Designing a minibinder for a response regulator transcription factor from Scardovia wiggsiae

Target sequence: MQLGALHGGGGVFLTPNLVSLVLKNGIRTSSRQYNIKHIQDLFDSLTLKELQIVHFIADGLSNKVIAEKLFITYSSVRRDISKILRKLHMHSRAEIISNWYKANLDL

Starting binder: MSEEFEKKAKVYRQGDSVVIVFKTKDGRYVAYLYTRGTVVELPPFLIERIMKRKDLEYREVEVEQ

The two are predicted to dock like this:
């Protein structure tokens, strides 16, 4: 089942509502900087230690290496990452990395 | 390509972590985050955000060569 066909609706009609959505997509494209700013806001809730851990996660370091670099236990790193995920309203390391990358695109 | 910095830096401390913020002579910020001896350079989007956080206080220190 092709989702693009929308059950026989492979013809997405240029209705007034669709024209409005296309214009809103153009506005959203122009407001991409606004969405990046909201992503950046998420990181404002982190402590400086938590920001350090996020930076290491984004560099691809494992929990074991993070623990070694910070001279803390592996269990402590896992606990800190869980807290970071909660604060950021994220569910995985991959999500942290993706949003960190997006936040850095606003150069 | 050496950067010239103003003589004062801002030092923000929280637990075992320290952020040191330098201002270049042309008005840009460069900052480093130290936690337990490990350092990272802060990405630009965070520097001014950290400087504006009300939960973080700073001291100014002289930076001399």
């Amino acid at each position: 089942m092709q989702l693009g066909a929308l059950h026989g609706g492979g013809g997405v009609f240029l209705t007034p509502n669709l024209v409005s959505l296309v214009l809103k997509n153009g506005i959203r494209t122009s407001s991409r900087q606004y969405n990046i700013k909201h992503i950046q806001d998420l990181f404002d809730s982190l402590t400086l230690k938590e920001l350090q851990i996020v930076h290491f996660i984004a560099d691809g370091l494992s929990n074991k290496v993070i623990a070694e670099k910070l001279f803390i236990t592996y269990s402590s790193v896992r606990r800190d990452i869980s807290k970071i995920l909660r604060k950021l309203h994220m569910h995985s390391r991959a999500e942290i990395i993706s949003n960190w990358y997006k936040a850095n695109l606003d150069l | 390509m050496s950067e010239e910095f103003e003589k004062k830096a801002k030092v923000y401390r929280q637990g075992d972590s320290v952020v040191i913020v330098f201002k270049t002579k042309d008005g840009r910020y460069v900052a480093y985050l130290y936690t337990r001896g490990t350092v990272v350079e802060l990405p630009p989007f965070l520097i001014e955000r950290i400087m504006k956080r009300k939960d973080l206080e700073y001291r100014e220190v002289e930076v001399e060569q």

All structures here are computed, so every effect on binding is a prediction rather than a measurement.

Step 1. How would you characterise the predicted outcome of R49N? Result: greatly impaired binding. In the starting design, our reference, helix residue Arg49 forms salt bridges with the target's Asp41 and Asp44 and rests against its Gln40. Asparagine is short and neutral, and probably cannot replace that pairing. The model finds no reliable placement for this variant.

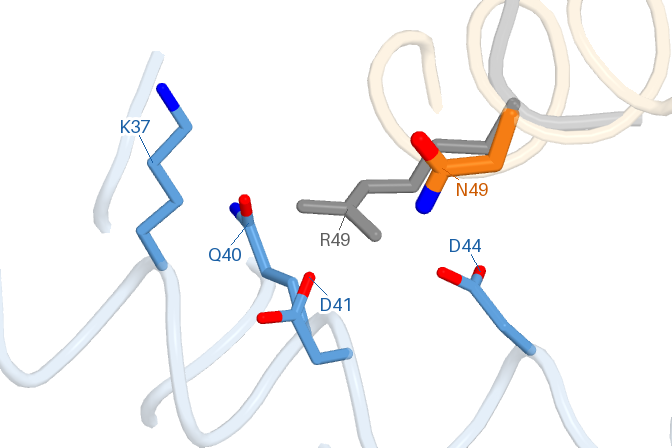
R49N overlaid on the reference pose near target Gln40, Asp41 and Asp44, with the old side chain gray, the new orange and target residues blue. Each close-up shows one of several predicted models, with close polar atoms joined by dashes; the text follows the consensus of the predictions, so the two can differ.

Step 2. Could you assess whether R49Y makes a better or a worse binder? Result: a much worse one, as modelled, with no dependable pose. Tyrosine reaches further than asparagine but still offers the target's aspartates no positive charge, suggesting that size is not enough.

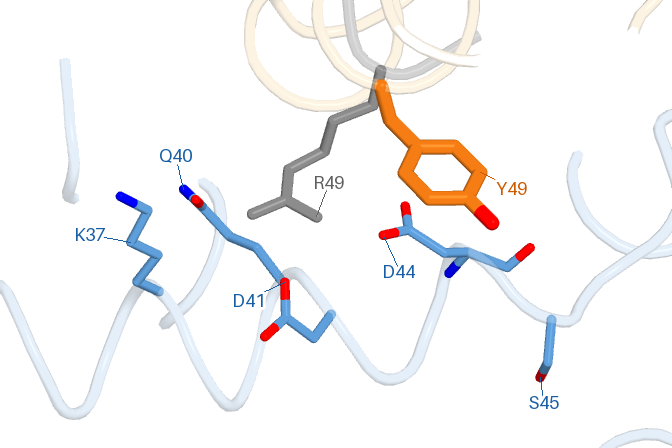
R49Y overlaid on the reference pose near target Asp41 and Asp44.

Step 3. Is F45L a gain-of-affinity swap? Result: no, predicted affinity falls sharply. The binder's helical Phe45 nestles among target Gln40, Phe43, Trp100, Ala103 and Asn104. Leucine keeps the hydrophobic character but plausibly cannot cover that patch as a broad ring does, and its placement is uncertain.

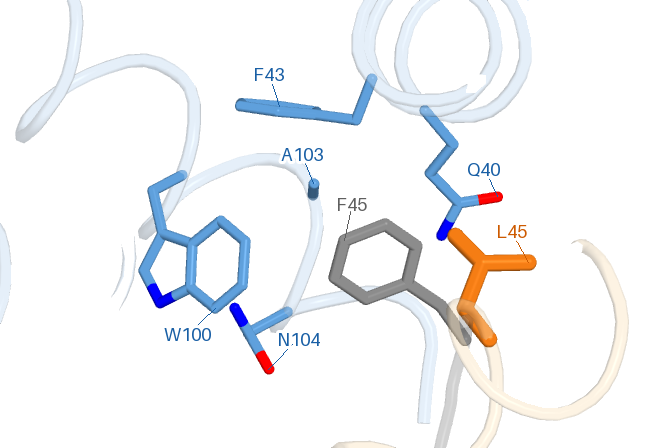
F45L overlaid on the reference pose near target Phe43, Trp100 and Asn104.

Step 4. What is the predicted outcome of L46F? Result: severely impaired binding. Leu46, next along the binder's helix, lies against target Leu51 and Trp100. The complex is no longer well defined, perhaps because a rigid ring crowds a space that suits leucine.

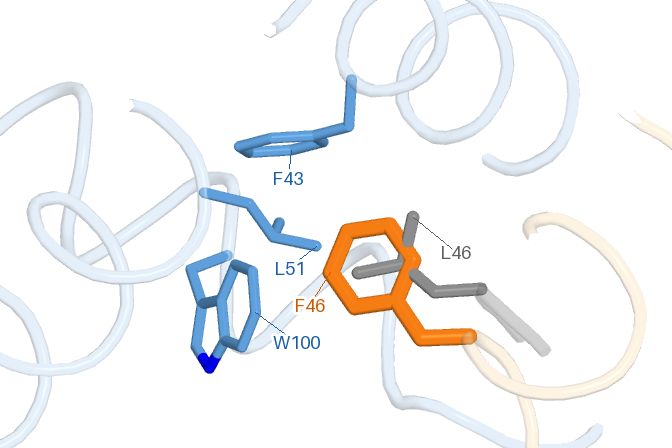
L46F with target Phe43, Leu51 and Trp100.

Step 5. Does R49H give a better or a worse binder? Result: a far worse one by prediction, again without a settled pose. Histidine is shorter than arginine and mostly neutral. All the replacements tried here point to a need for a long, positive side chain facing target Asp41 and Asp44.

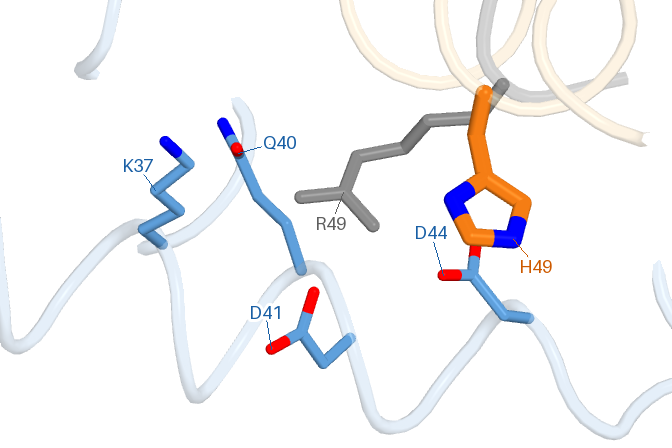
R49H overlaid on the reference pose near target Asp41 and Asp44.

Step 6. Does Q14E gain affinity? Result: no, computed affinity drops steeply. Gln14, on the binder's first strand, touches target Thr47 and Leu48 and hydrogen-bonds to the Leu48 backbone. Glutamate has a similar shape but adds negative charge and loses the amide donor. Either could explain why no trustworthy pose emerges.

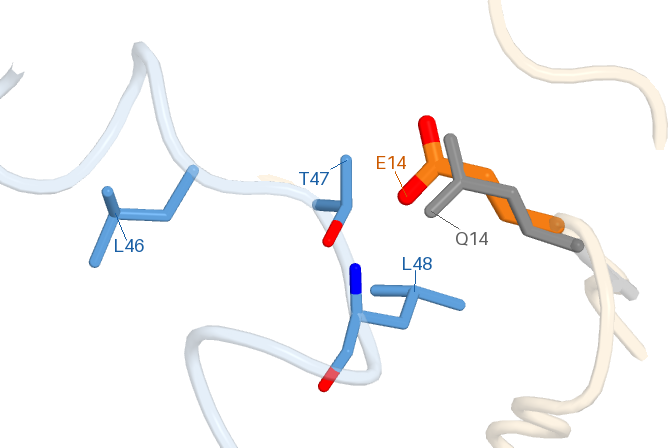
Q14E overlaid on the reference pose near target Thr47 and Leu48.

Step 7. How would you describe the predicted outcome of V40H? Result: improved binding, so this becomes the reference. Val40, on the fourth strand, sits against target Gln52, His55 and Phe56. Histidine keeps touching His55 and Phe56 while hydrogen-bonding to Gln52 and Asp59, so a polar ring seems to suit this mixed surface. The gain comes despite losses elsewhere, including binder Thr38's bond to the target's Lys69 backbone.

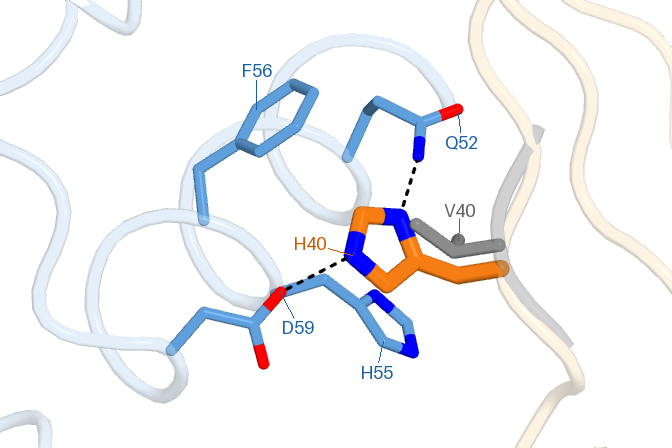
V40H with target Gln52, His55, Phe56 and Asp59.

Step 8. Would you expect H40M with L42A to make a better or a worse binder? Result: a much worse one in the prediction. Methionine contacts target Gln52, His55 and Phe56 but forfeits histidine's hydrogen bonds. In the adjoining binder loop, Leu42 grazes target His55, whereas alanine makes no lasting contact. Neighboring contacts rearrange too. The missing bonds are a likely cause, but the swaps' effects cannot be separated.

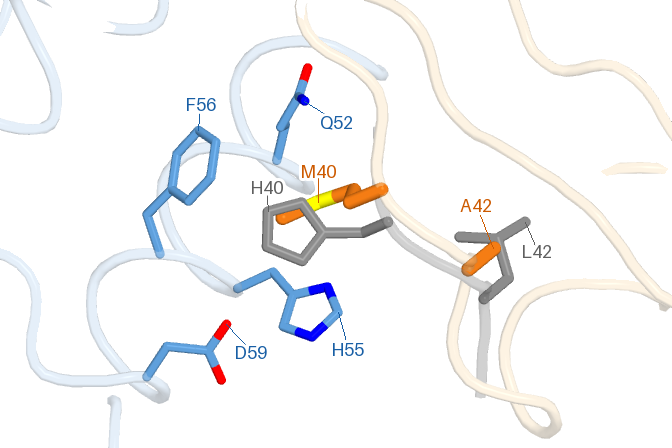
H40M and L42A with target Gln52, His55, Phe56 and Asp59.

Step 9. Is R36I a gain-of-affinity swap? Result: no, modelled affinity is greatly reduced. From a binder loop, Arg36 hydrogen-bonds to the backbone of target Leu70 and Phe71. Isoleucine's side chain cannot donate such bonds, which may be why the binder has no clear position.

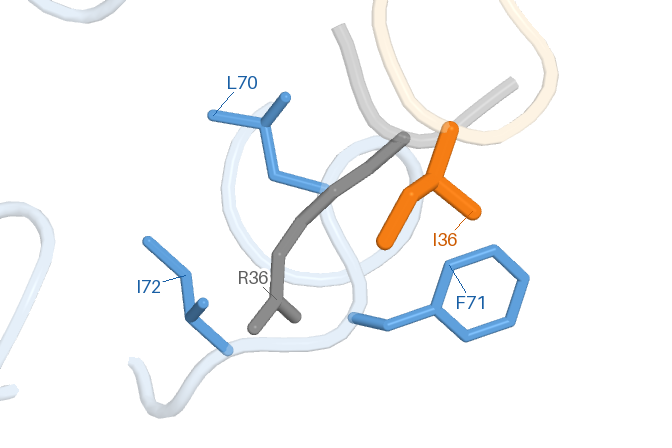
R36I with target Leu70, Phe71 and Ile72.

Step 10. What outcome is predicted for T35D with V39L? Result: heavily impaired binding, with an unresolved pose. Thr35, on the third strand, bonds to target Gln52 through both backbone and side chain, and touches Leu70. Val39, on the fourth, only brushes Gln52. Putting a charge in threonine's snug position seems the likelier problem, though neither swap is tested alone.

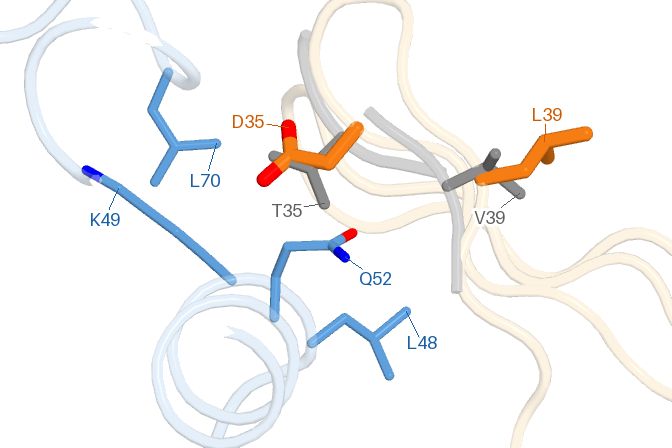
T35D and V39L overlaid on the reference pose near target Gln52 and Leu70.

Step 11. Could you judge whether T38N makes a better or a worse binder? Result: a better one, as computed, and the new reference. Thr38, on the fourth strand, leans on target Phe56 and Lys69. Asparagine keeps the Phe56 contact and restores the hydrogen bond to the Lys69 backbone, perhaps because its amide reaches further. Binder Phe45 also regains contact with target Phe43.

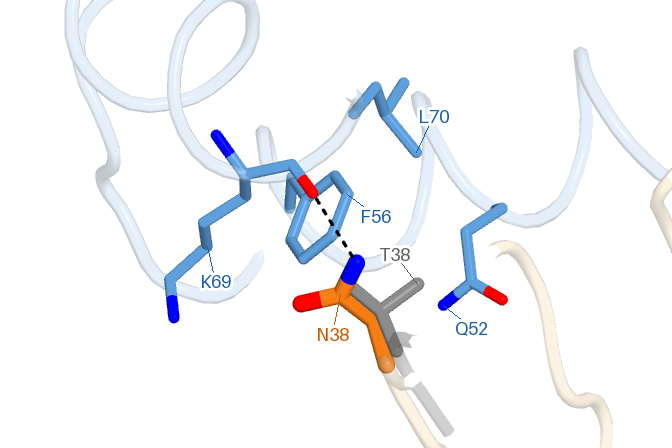
T38N with target Phe56, Lys69 and Leu70.

Step 12. Does D16E raise affinity? Result: no, predicted affinity is about the same, and the reference stands. Neither acid at this binder loop position engages the target consistently. A new contact between binder Arg36 and target Leu70 brings no evident benefit.

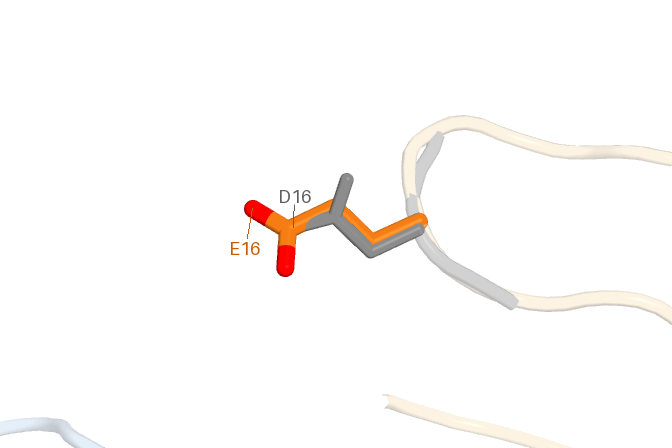
D16E, with no target residue close enough to draw.

Step 13. How would you characterise the predicted outcome of L33F? Result: greatly impaired binding. Leu33, on the third strand, fits against target Leu51 and Gln52. The variant cannot be placed reliably; as at binder position 46, the ring is probably too bulky.

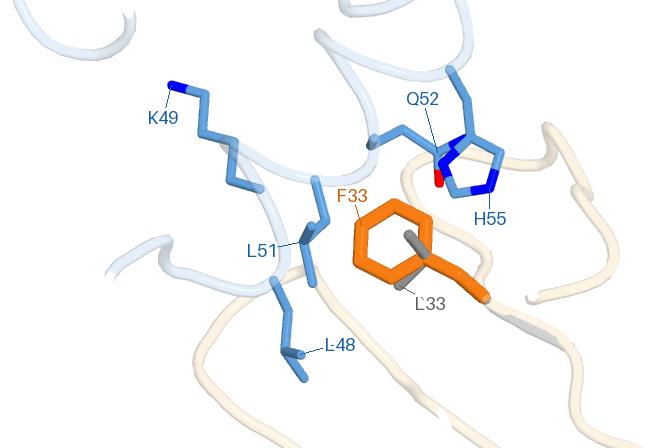
L33F overlaid on the reference pose near target Leu48, Leu51 and Gln52.

Step 14. Do Y34H and E41Q together make a better or a worse binder? Result: a better one by prediction, and both enter the reference. Before and after, third-strand position 34 only skims target Gln52, and fourth-strand position 41 skims His55. Binder Leu56 loses contact with target Leu48. These contacts do not explain the gain, and neither swap can claim it alone.

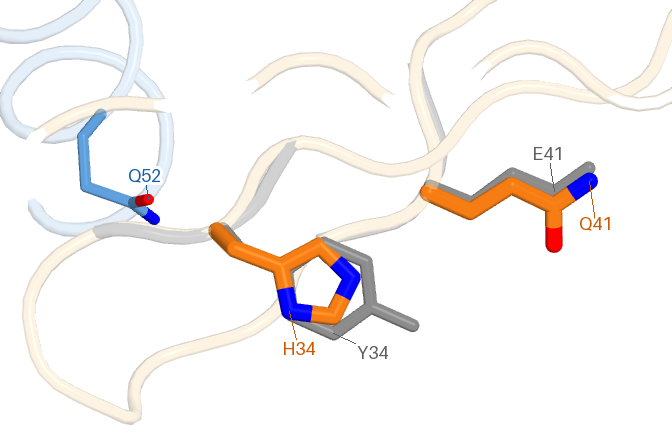
Y34H and E41Q with target Gln52.

Step 15. Is V30I a gain-of-affinity swap? Result: no, modelled affinity is essentially unchanged, so valine stays. This third-strand position makes no regular contact with the target, with or without the extra carbon.

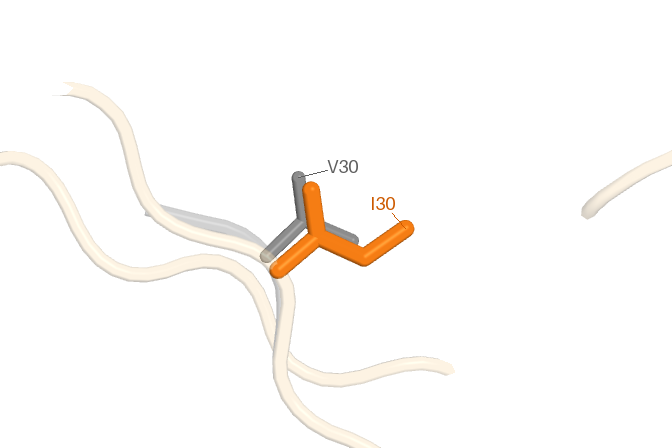
V30I, with no target residue near enough to show.

Step 16. What is the predicted outcome of Y32F? Result: roughly unchanged binding, and tyrosine is kept. Neither ring on this strand holds a contact with the target, so the hydroxyl appears dispensable.

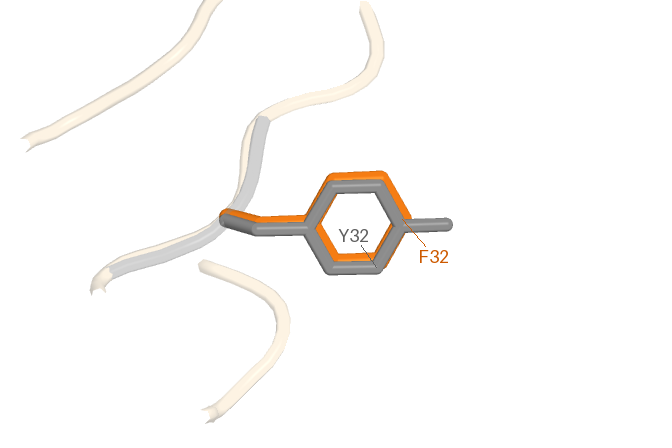
Y32F, with no target residue within drawing range.

Step 17. Does N38T give a better or a worse binder? Result: a worse one, as modelled, so asparagine remains. Threonine touches target Phe56 and Lys69 but gives up the bond to the Lys69 backbone. This reversal of step 11 supports the inference that the bond matters.

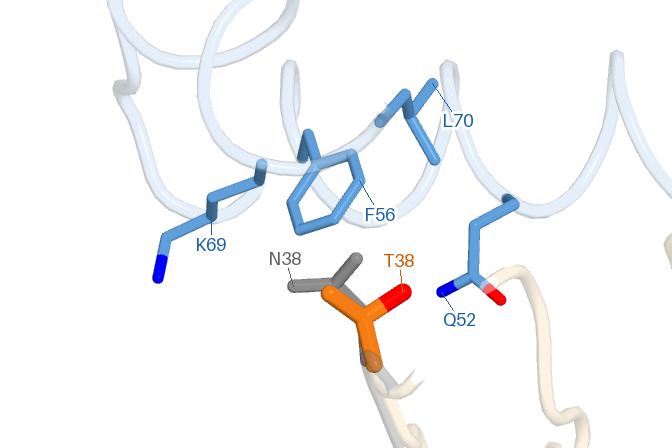
N38T with target Phe56, Lys69 and Leu70.

Step 18. Does E3V gain affinity? Result: no, computed affinity is comparable, and the swap is not adopted. Neither glutamate nor valine, in the loop at the binder's amino terminus, keeps in touch with the target.

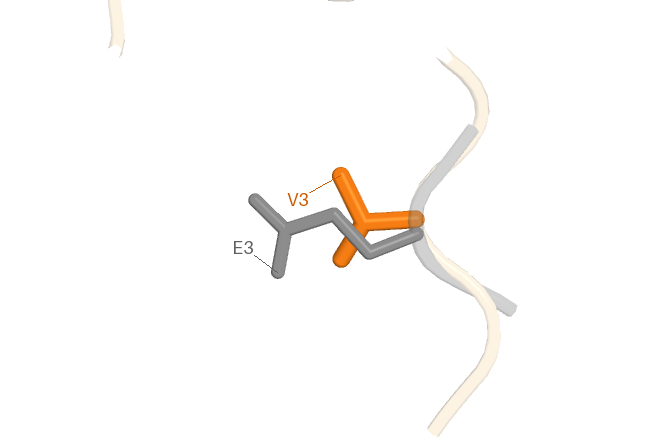
E3V with the old binder overlaid on the new pose and no target residue nearby.

The best design is the reference from step 14, carrying Y34H, T38N, V40H and E41Q. It is predicted to bind far better than the start, with a confidently modelled interface.

Final binder: MSEEFEKKAKVYRQGDSVVIVFKTKDGRYVAYLHTRGNVHQLPPFLIERIMKRKDLEYREVEVEQ

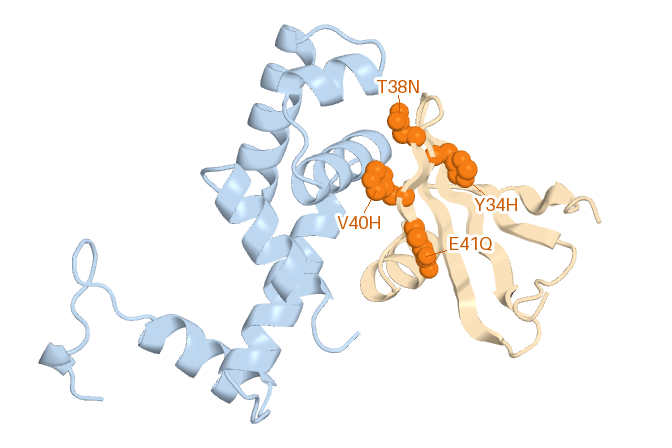
The final complex, with the target pale blue, the binder pale orange and changed side chains as orange spheres.

What does this target want from a binder? On the binder's helix, the predictions favor a long cation, Arg49, facing target Asp41 and Asp44, and an aromatic Phe45 beside target Phe43 and Trp100. Around target Leu51, they favor leucines at binder positions 33 and 46.

Along the strands and loop, they favor well-placed hydrogen bonding: Gln14 to the target's Leu48 backbone, Thr35 to its Gln52, Arg36 to its Leu70 backbone, Asn38 to its Lys69 backbone, and His40 to its Gln52 and Asp59. His34 and Gln41 are favored as a pair, for reasons unclear.

The predictions argue against neutralizing binder position 49, shrinking 45, putting phenylalanine at 33 or 46, making 36 hydrophobic, or placing an acid at 14 and possibly 35. The swaps tried away from the interface, at 3, 16, 30 and 32, make little predicted difference.